Scientist: A tryptophan sits among the helical, largely hydrophobic residues of this site on FliS, the flagellar secretion chaperone from Pseudomonadota.

The target sequence is: MANKRRGANAYRSVGVSSTVPYSDSMQLIQLLFNGLVETLATAEGHFSRNDIEGKGASIERALKILGGLQSSLNFEDGKELARNLSDIYDYASRQLLKANISNNIDIIREVKSLIVEIDSAWQTLPTAINQRSVSMAS

The starting minibinder, 66 residues long, is: MDEEDITEEELIEFIKDFALSMKFSLVDDETKELIYEVAKELYESDKGEIFRKLYRIIQKMKEILK

The predicted pose of the binder on its target:
């Protein structure tokens, strides 16, 4: 107990000034997934119109968002699930590159469908956690 | 795919692990306990099906990506 309080709190106080509540972090996650879903929908449109420049730009943006999601994974508390999500984000990135090279819209649709399911779960969480946190703060 | 492959405790743990899978902010022990209670409530609600579906998708992807 003393070691945990001394070591962990000192590190957080000195190295990182983290004052963001969990609910604000959940909102950031929601923004990232919303941006990714919207970017994949935009990419789908560019593929259907054979818009080479728009296709490349939207794939690049999607890759950046996936990289951010992947680098933000908590392997310590998320355990094996976080590793599975990391592998899924890596797979999604590889598939987006493949779709761009092969000009294959079906790959974009498969990636979008996978991301939408993860997004749906994230959208479900924040409301319940926010309500519980407010109740405890009373 | 059989939706009965996951037990109650396994799904509750999955929901907890999912909620804790990102690190944009500090999550202390009190928040982790709150998240566990929320996971139990989600399991008992109609929202639990969203997580059962996601669990099956992730298991399928694990096999594909092996």
């Amino acid at each position: 107990m003393a070691n945990k309080r001394r070591g962990a709190n000192a590190y957080r106080s000195v190295g990182v000034s983290s004052t963001v509540p969990y609910s604000d972090s959940m909102q950031l996650i929601q923004l990232l997934f919303n941006g990714l879903v919207e970017t994949l929908a935009t990419a789908e449109g560019h593929f259907s119109r054979n818009d080479i420049e728009g296709k490349g730009a939207s794939i690049e943006r999607a890759l950046k968002i996936l990289g951010g999601l992947q680098s933000s994974l908590n392997f310590e508390d998320g355990k094996e699930l976080a590793r599975n999500l990391s592998d899924i984000y890596d797979y999604a990135s590889r598939q987006l590159l493949k779709a761009n090279i092969s000009n294959n819209i079906d790959i974009i649709r498969e990636v979008k469908s996978l991301i939408v399911e993860i997004d749906s779960a994230w959208q479900t969480l924040p409301t319940a956690i926010n309500q519980r946190s407010v109740s405890m703060a009373s | 795919m059989d939706e009965e492959d996951i037990t109650e405790e396994e799904l509750i743990e999955f929901i907890k692990d999912f909620a804790l899978s990102m690190k944009f902010s500090l999550v202390d022990d009190e928040t982790k306990e709150l998240i566990y209670e929320v996971a139990k409530e989600l399991y008992e609600s109609d929202k639990g099906e969203i997580f059962r579906k996601l669990y099956r998708i992730i298991q399928k992807m694990k096999e594909i990506l092996k």

How does it meet that tryptophan?

Colleague: Binder Phe18, in helix 1, lies against it at target Trp122, while the following loop and helices 2 and 3 cover the surrounding surface. Every structure and outcome here is computed, with nothing measured in a lab.

Scientist: Binder Lys62, in helix 3, forms a salt bridge with target Glu80 and touches Asn84. True or false: K62R would boost predicted affinity.

Colleague: False; predicted affinity stays level. Arginine keeps both contacts, so either positive side chain seems to serve. The starting design remains the running best.

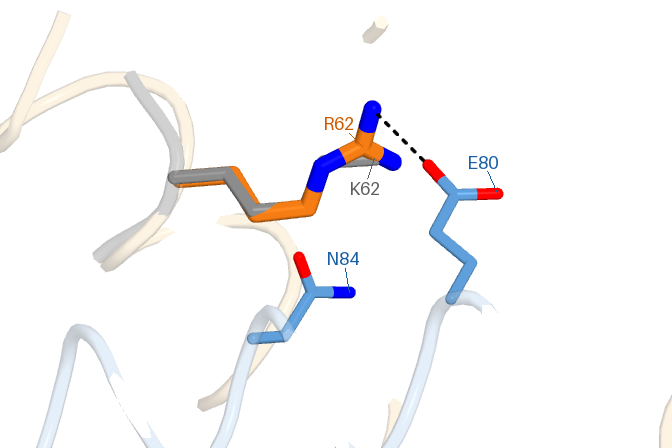
K62R beside target Glu80 and Asn84, with the old side chain gray, the new one orange and target residues blue. Here and below, any dashes link polar atoms that lie close in one sampled model; the text counts only contacts that most of the models share.

Scientist: Loop residue Phe24 rests on target Ser25, and Ile35 in helix 2 on target Tyr22. Is the binder improved by F24I with I35V?

Colleague: It appears not; predicted binding is much the same, and neither is kept. Both smaller residues touch target Tyr22, Ile24 retains target Ser25, and binder Glu37 gains a salt bridge to target Arg132. Smaller hydrophobic groups seem adequate here.

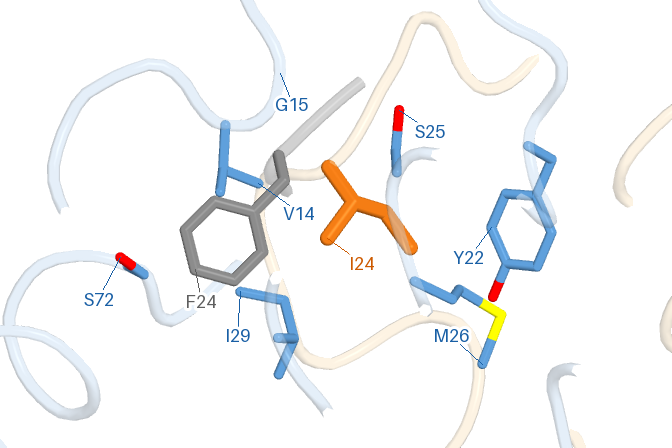
F24I near target Tyr22, Ser25 and Met26.

Scientist: Ile15 in helix 1 grazes target Leu125, and Ile57 in helix 3 leans on target Glu117. Tell me what I15F with I57K does to affinity.

Colleague: It lowers predicted affinity sharply, so both are dropped. Phe15 presses on target Leu125. Lys57 reaches target Leu114 and pairs with Glu117, while binder Lys53 loses its bridge to that glutamate. The ring may crowd its neighbors, or the lysines may compete; this mutant cannot separate the two.

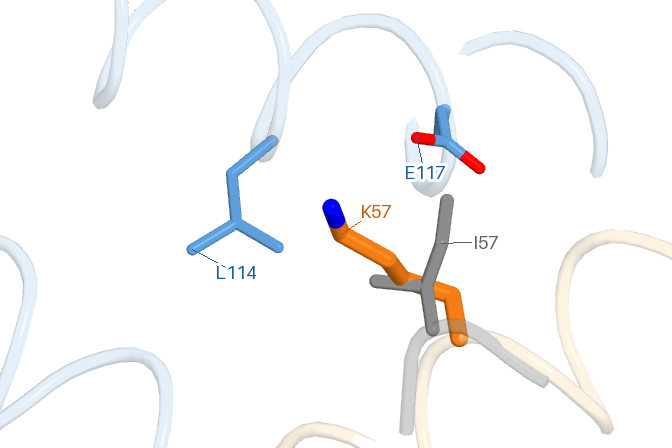
I57K beside target Leu114 and Glu117.

Scientist: Back to binder Phe24, against target Ser25. Statement: F24L would impair recognition of the target. True?

Colleague: Not true; modelled recognition stays steady. Leucine touches target Tyr22, Ser25 and Met26, and binder Leu26 meets target Thr19. The added contacts bring no evident gain, so phenylalanine stays.

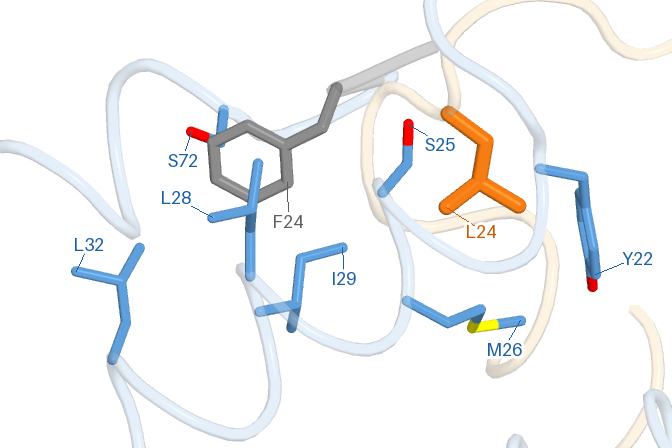
F24L among target Tyr22, Ser25, Met26 and Ile29.

Scientist: Loop residue Lys23 makes a backbone hydrogen bond with target Ser72 and lies along Ser72, Leu73 and Asn74. True or false: K23G would boost affinity.

Colleague: True, predicted affinity goes up, and this mutant becomes the running best. Glycine only skims the target, but its neighbors rearrange. Binder Ser21 hydrogen-bonds to the backbone of target Ala82, and binder Met22 trades target Ile29, Leu69 and Ser72 for Phe33. Removing the long, charged side chain may let this stretch settle better.

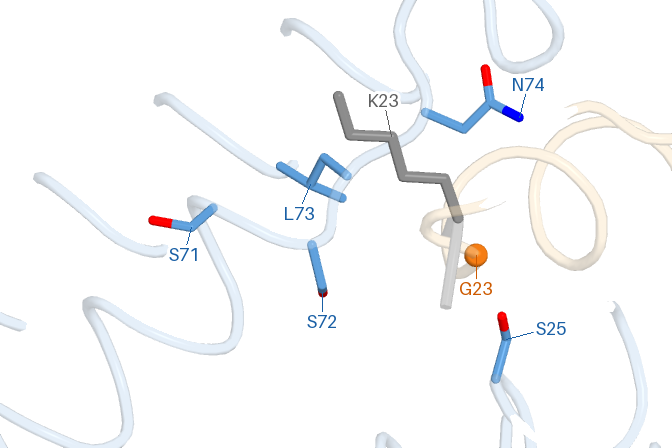
K23G near target Ser72, Leu73 and Asn74.

Scientist: Leu20 in helix 1 touches target Asp77, and Leu65 in helix 3 touches target Asp87 and Tyr91. Is the binder improved by L20A with L65W?

Colleague: It appears not; predicted binding worsens, and both are discarded. The two positions keep their partners and Trp65 adds target Ile88, but among other shifts, binder Lys32 loses its salt bridge to target Asp77. Either the trimmed leucine or the bulky tryptophan could be responsible.

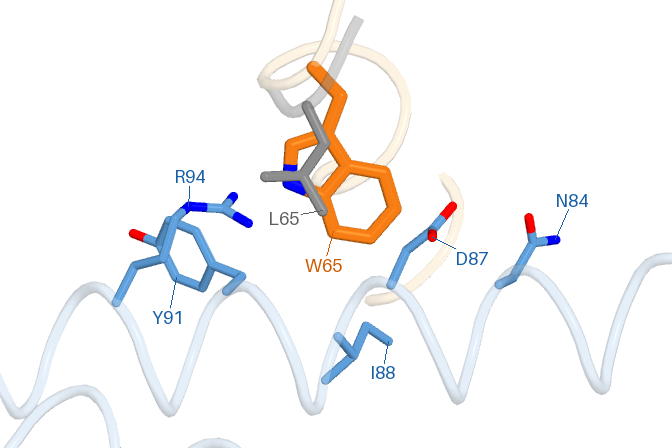
L65W beside target Asp87, Ile88 and Tyr91.

Scientist: In the running best, Phe24 now lies against target Leu28 and Ser72. Tell me what F24I alone does to affinity.

Colleague: It leaves predicted affinity about unchanged and is not kept. Isoleucine makes only glancing contact with target Met26, Asn74 and Ile129, which suggests that little depends on the ring.

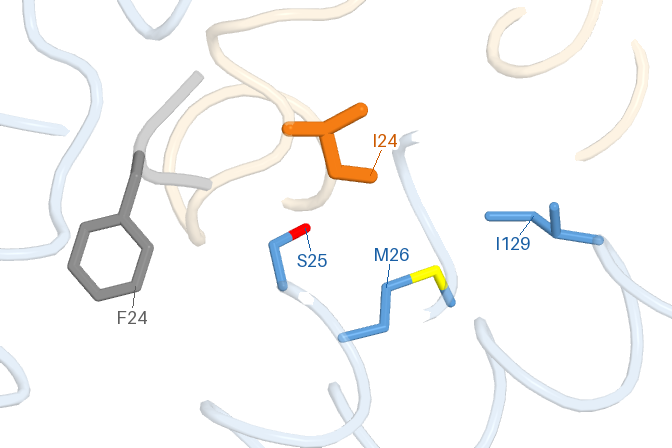
F24I near target Ser25, Met26 and Ile129, with the old binder laid onto the new pose.

Scientist: Binder Gly23 just brushes target Ser25, Ser72 and Asn74. Statement: G23T would impair recognition. True?

Colleague: Not true; predicted recognition holds. Threonine meets target Tyr22, Ser25 and Ile29 and makes a backbone hydrogen bond to Asn74, while binder Phe18 loses target Leu81 and Leu85. Gains and losses may cancel. Glycine stays, though its unusual flexibility seems unnecessary.

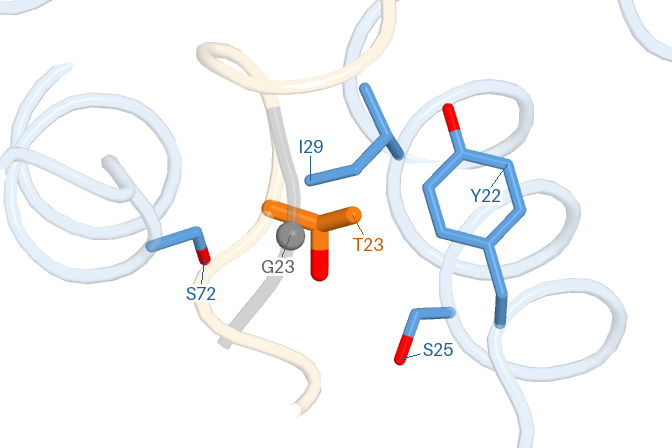
G23T beside target Tyr22, Ser25 and Ile29.

Scientist: Glu41 in helix 2 pairs with target Arg132, and Ile58 in helix 3 sits on target Leu81 and Asn84. True or false: E41D with I58V would boost affinity.

Colleague: True, computed affinity rises, and both join the running best. Each side chain loses a carbon yet keeps its chemistry and its partners. The contacts don't explain the gain, and neither mutation can be credited alone.

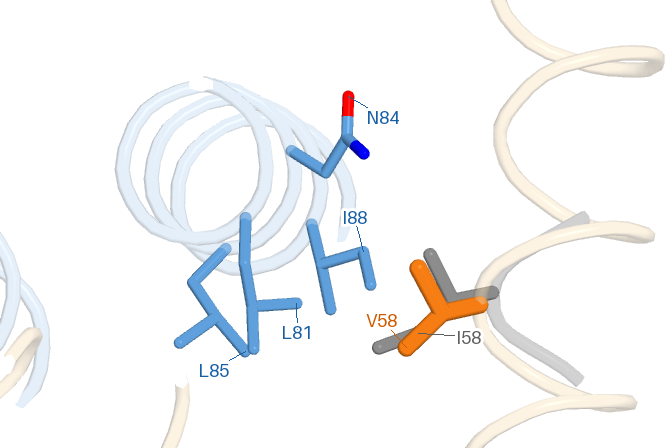
I58V near target Leu81, Asn84, Leu85 and Ile88.

Scientist: In the binder's loop, Gly23 skims target Ser25 and Ser72, and Leu26 has no lasting partner. Is the binder improved by G23K with L26T?

Colleague: It appears not; modelled binding weakens, so neither is kept. Thr26 finds no steady partner either. Lys23 regains its backbone bond to target Ser72, and binder Met22 loses target Phe33. That partly reverses the earlier rearrangement, making lysine the likelier cause despite its hydrogen bond.

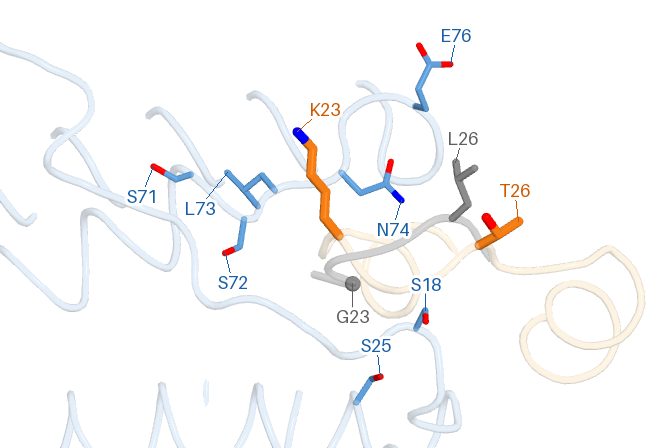
G23K and L26T with target Ser18, Ser72, Leu73 and Asn74.

Scientist: Binder Leu26 is still unengaged, and Ile57 touches target Glu117. Tell me what L26Q with I57F does to affinity.

Colleague: It leaves expected affinity where it is, and the running best stands. Gln26 stays free, while Phe57 spreads across target Ile88, Leu114, Glu117 and Ile118. There appears to be room for a ring, but no clear reward for it.

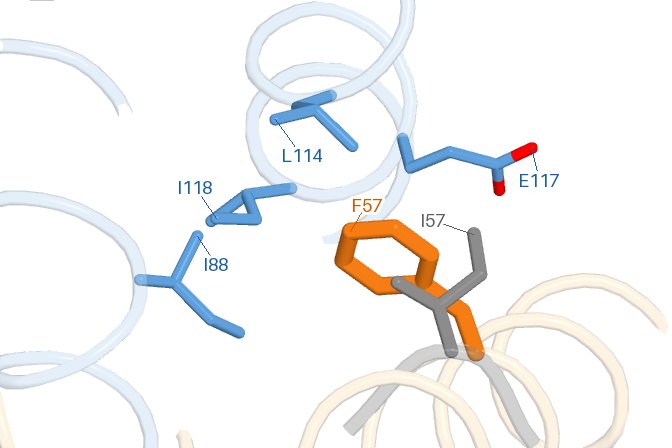
I57F among target Ile88, Leu114, Glu117 and Ile118.

Scientist: Ala19 in helix 1 sits against target Leu125 and makes a backbone hydrogen bond to target Tyr22. Statement: A19V would impair recognition. True?

Colleague: True, recognition is predicted to suffer, so alanine stays. Valine keeps target Leu125 but loses the hydrogen bond. A side chain that branches next to the backbone probably fits this spot poorly, and it also favors a helix less than alanine does.

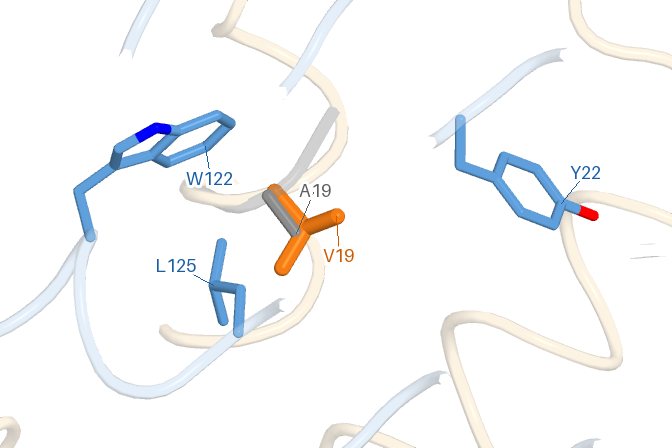
A19V beside target Tyr22, Trp122 and Leu125.

Scientist: In helix 3, Lys53 bridges to target Glu117, and Leu65 rests on target Asp87 and Tyr91. True or false: K53R with L65F would boost affinity.

Colleague: False; computed affinity stays level, and neither is carried forward. Arginine preserves the salt bridge, and phenylalanine adds target Ile88. Lysine and leucine apparently already supply the charge and hydrophobic cover these spots can use.

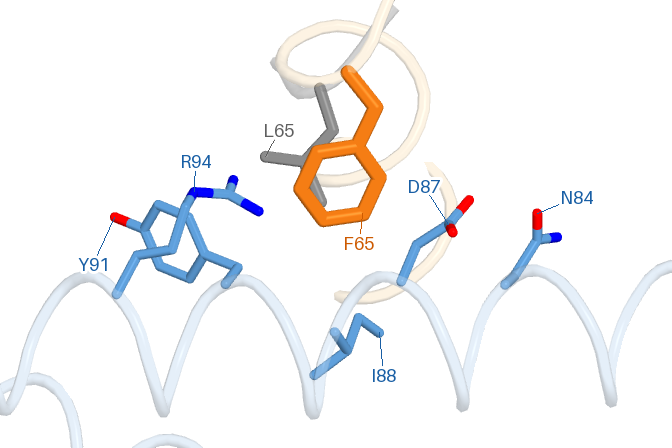
L65F near target Asp87, Ile88 and Tyr91.

Scientist: Binder Phe18 nestles among target Leu81, Leu85, Ile118, Ala121 and Trp122, while Leu65 still meets target Asp87 and Tyr91. Is the binder improved by F18M with L65M?

Colleague: It appears not; predicted binding is far worse, and both are dropped. Met18 gains target Leu125 but loses Leu85 and Ile118, while Met65 adds target Ile88. A flexible chain probably fills the pocket less well than a ring. Since position 65 tolerates phenylalanine, F18M is the stronger suspect, though it isn't isolated.

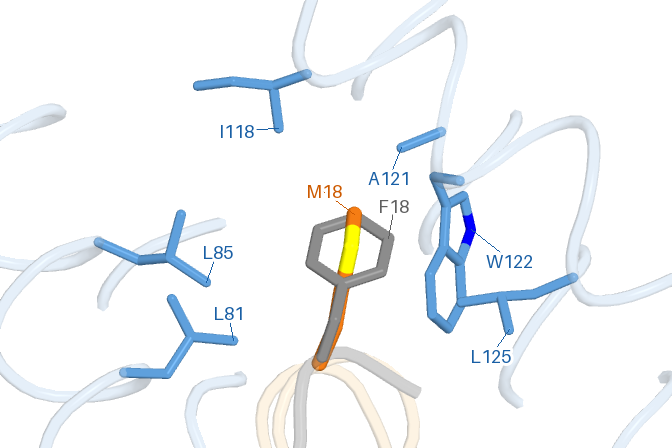
F18M among target Leu81, Leu85, Ile118 and Trp122.

Scientist: Phe51 in helix 3 lies on target Ala121 and Thr124, and the loop's Leu26 has no regular contact. Tell me what L26P with F51W does to affinity.

Colleague: It raises predicted affinity, and both enter the running best. Trp51 covers target Ala121 and Leu125 and hydrogen-bonds to Thr124. Its broad ring with an NH group plausibly suits a hydrophobic patch bordered by a hydroxyl. Pro26 only grazes target Tyr22 but may stiffen the loop, so either mutation could contribute.

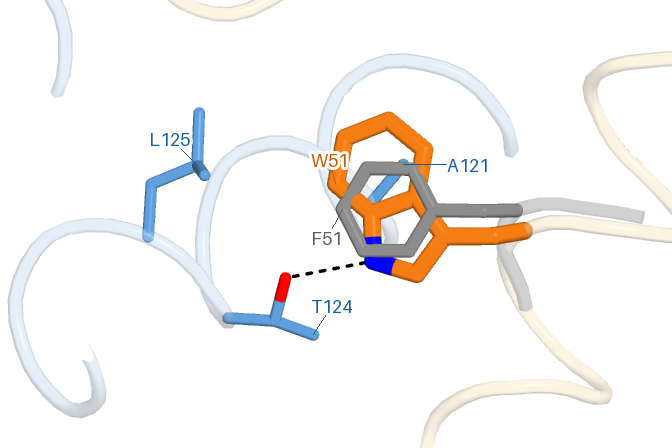
F51W beside target Ala121, Thr124 and Leu125.

Scientist: Binder Ala19 touches target Leu125, and Leu34 in helix 2 touches target Arg132. Statement: A19V with L34M would impair recognition. True?

Colleague: True, modelled recognition is impaired, and neither is kept. Met34 adds target Tyr22 and Met136, and Val19 keeps its partner. However, binder Ser21 loses its bond to target Ala82, and binder Leu54 leaves target Ala121. Valine is the likely cause, given its effect alone.

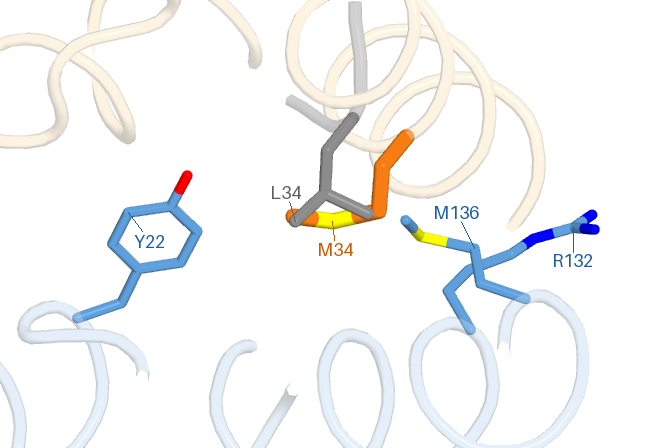
L34M near target Tyr22, Arg132 and Met136.

Scientist: Binder Phe18 now contacts target Leu81, Leu85, Ile118, Trp122 and Leu125, while binder Ile35 just reaches target Ile129. True or false: F18R with I35T would boost affinity.

Colleague: False; predicted affinity falls steeply, and the running best stands. The mutant cannot be placed reliably on the target, so its contacts are unknown. The cost of burying a charge in that hydrophobic pocket is a likely reason, although I35T may add to it.

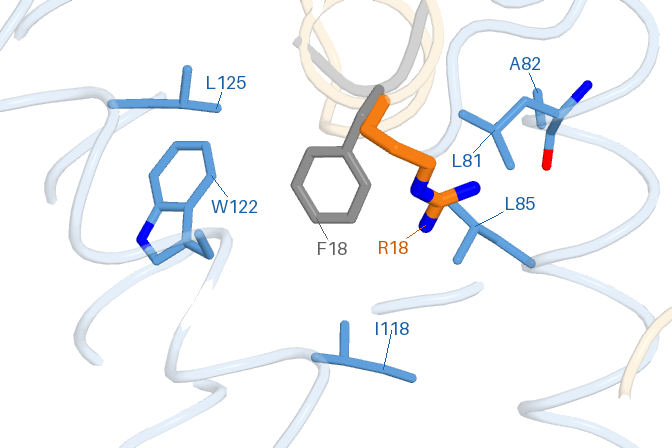
F18R near target Leu81, Leu85, Ile118 and Trp122, with the mutant laid onto the earlier design's pose.

Scientist: Binder Lys53 and Ile57 both touch target Glu117, the lysine with a salt bridge. Is the binder improved by K53R with I57V?

Colleague: It appears not; predicted binding hardly moves, and neither is adopted. Arg53 holds the bridge, Val57 only brushes target Leu114 and Glu117, and binder Val58 picks up target Leu81. Close packing at position 57 seems dispensable.

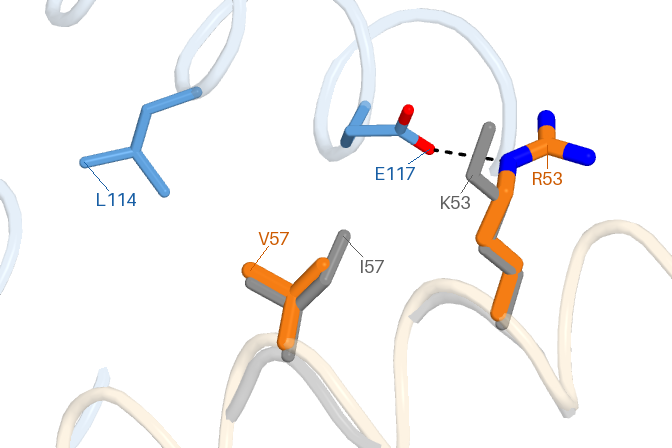
K53R and I57V beside target Leu114 and Glu117.

Scientist: With binder Ala19 on target Leu125 and binder Lys53 paired with target Glu117, tell me what A19I with K53R does to affinity.

Colleague: It lowers predicted affinity, so both are dropped. Each position keeps its partner, leaving no explanation in the contacts. The other K53R mutants are neutral, so suspicion falls on isoleucine, which branches as valine does.

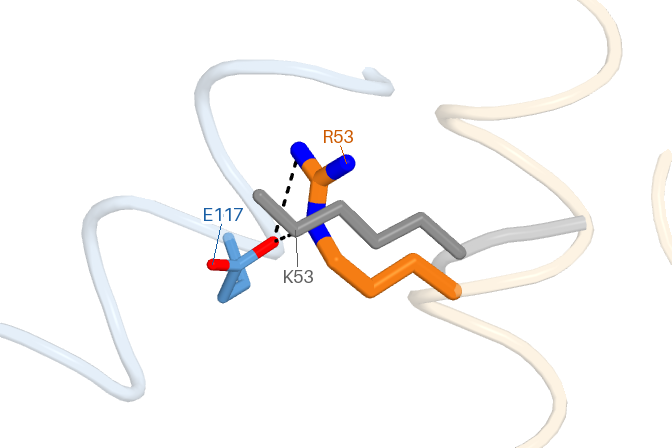
K53R beside target Glu117.

Scientist: Which design is best overall?

Colleague: The one carrying K23G, L26P, E41D, F51W and I58V. It is predicted to bind far better than the start, with a confidently modelled interface.

Its sequence is: MDEEDITEEELIEFIKDFALSMGFSPVDDETKELIYEVAKDLYESDKGEIWRKLYRIVQKMKEILK

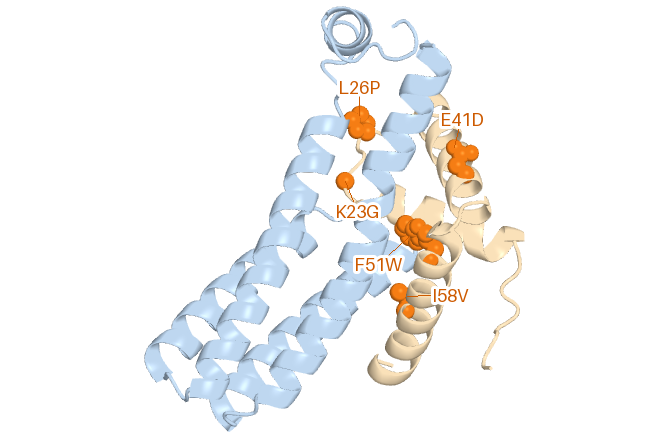
The whole final complex, with the target pale blue, the binder pale orange and side chains that differ from the start as orange spheres.

Scientist: So what does this target want from a binder?

Colleague: The predictions favor an aromatic center, with binder Phe18 in the pocket of target Leu81, Leu85, Ile118, Trp122 and Leu125, and a small alanine beside it at 19. They favor glycine or threonine at binder position 23. Trp51 over target Ala121, Thr124 and Leu125 is favored together with Pro26, as is Asp41 together with Val58.

Around that center, the modelled interface matches charges: binder Glu37 and Asp41 face target Arg132, while binder Lys32, Lys53 and Lys62 face target Asp77, Glu117 and Glu80. Arginine serves about as well at 53 and 62, and binder positions 24 and 57 accept several hydrophobic side chains.

The predictions argue against valine or isoleucine at 19, lysine at 23 and, from paired mutations, giving up the ring at 18. They also disfavor I15F with I57K, and L20A with L65W, even though both pairs make new contacts.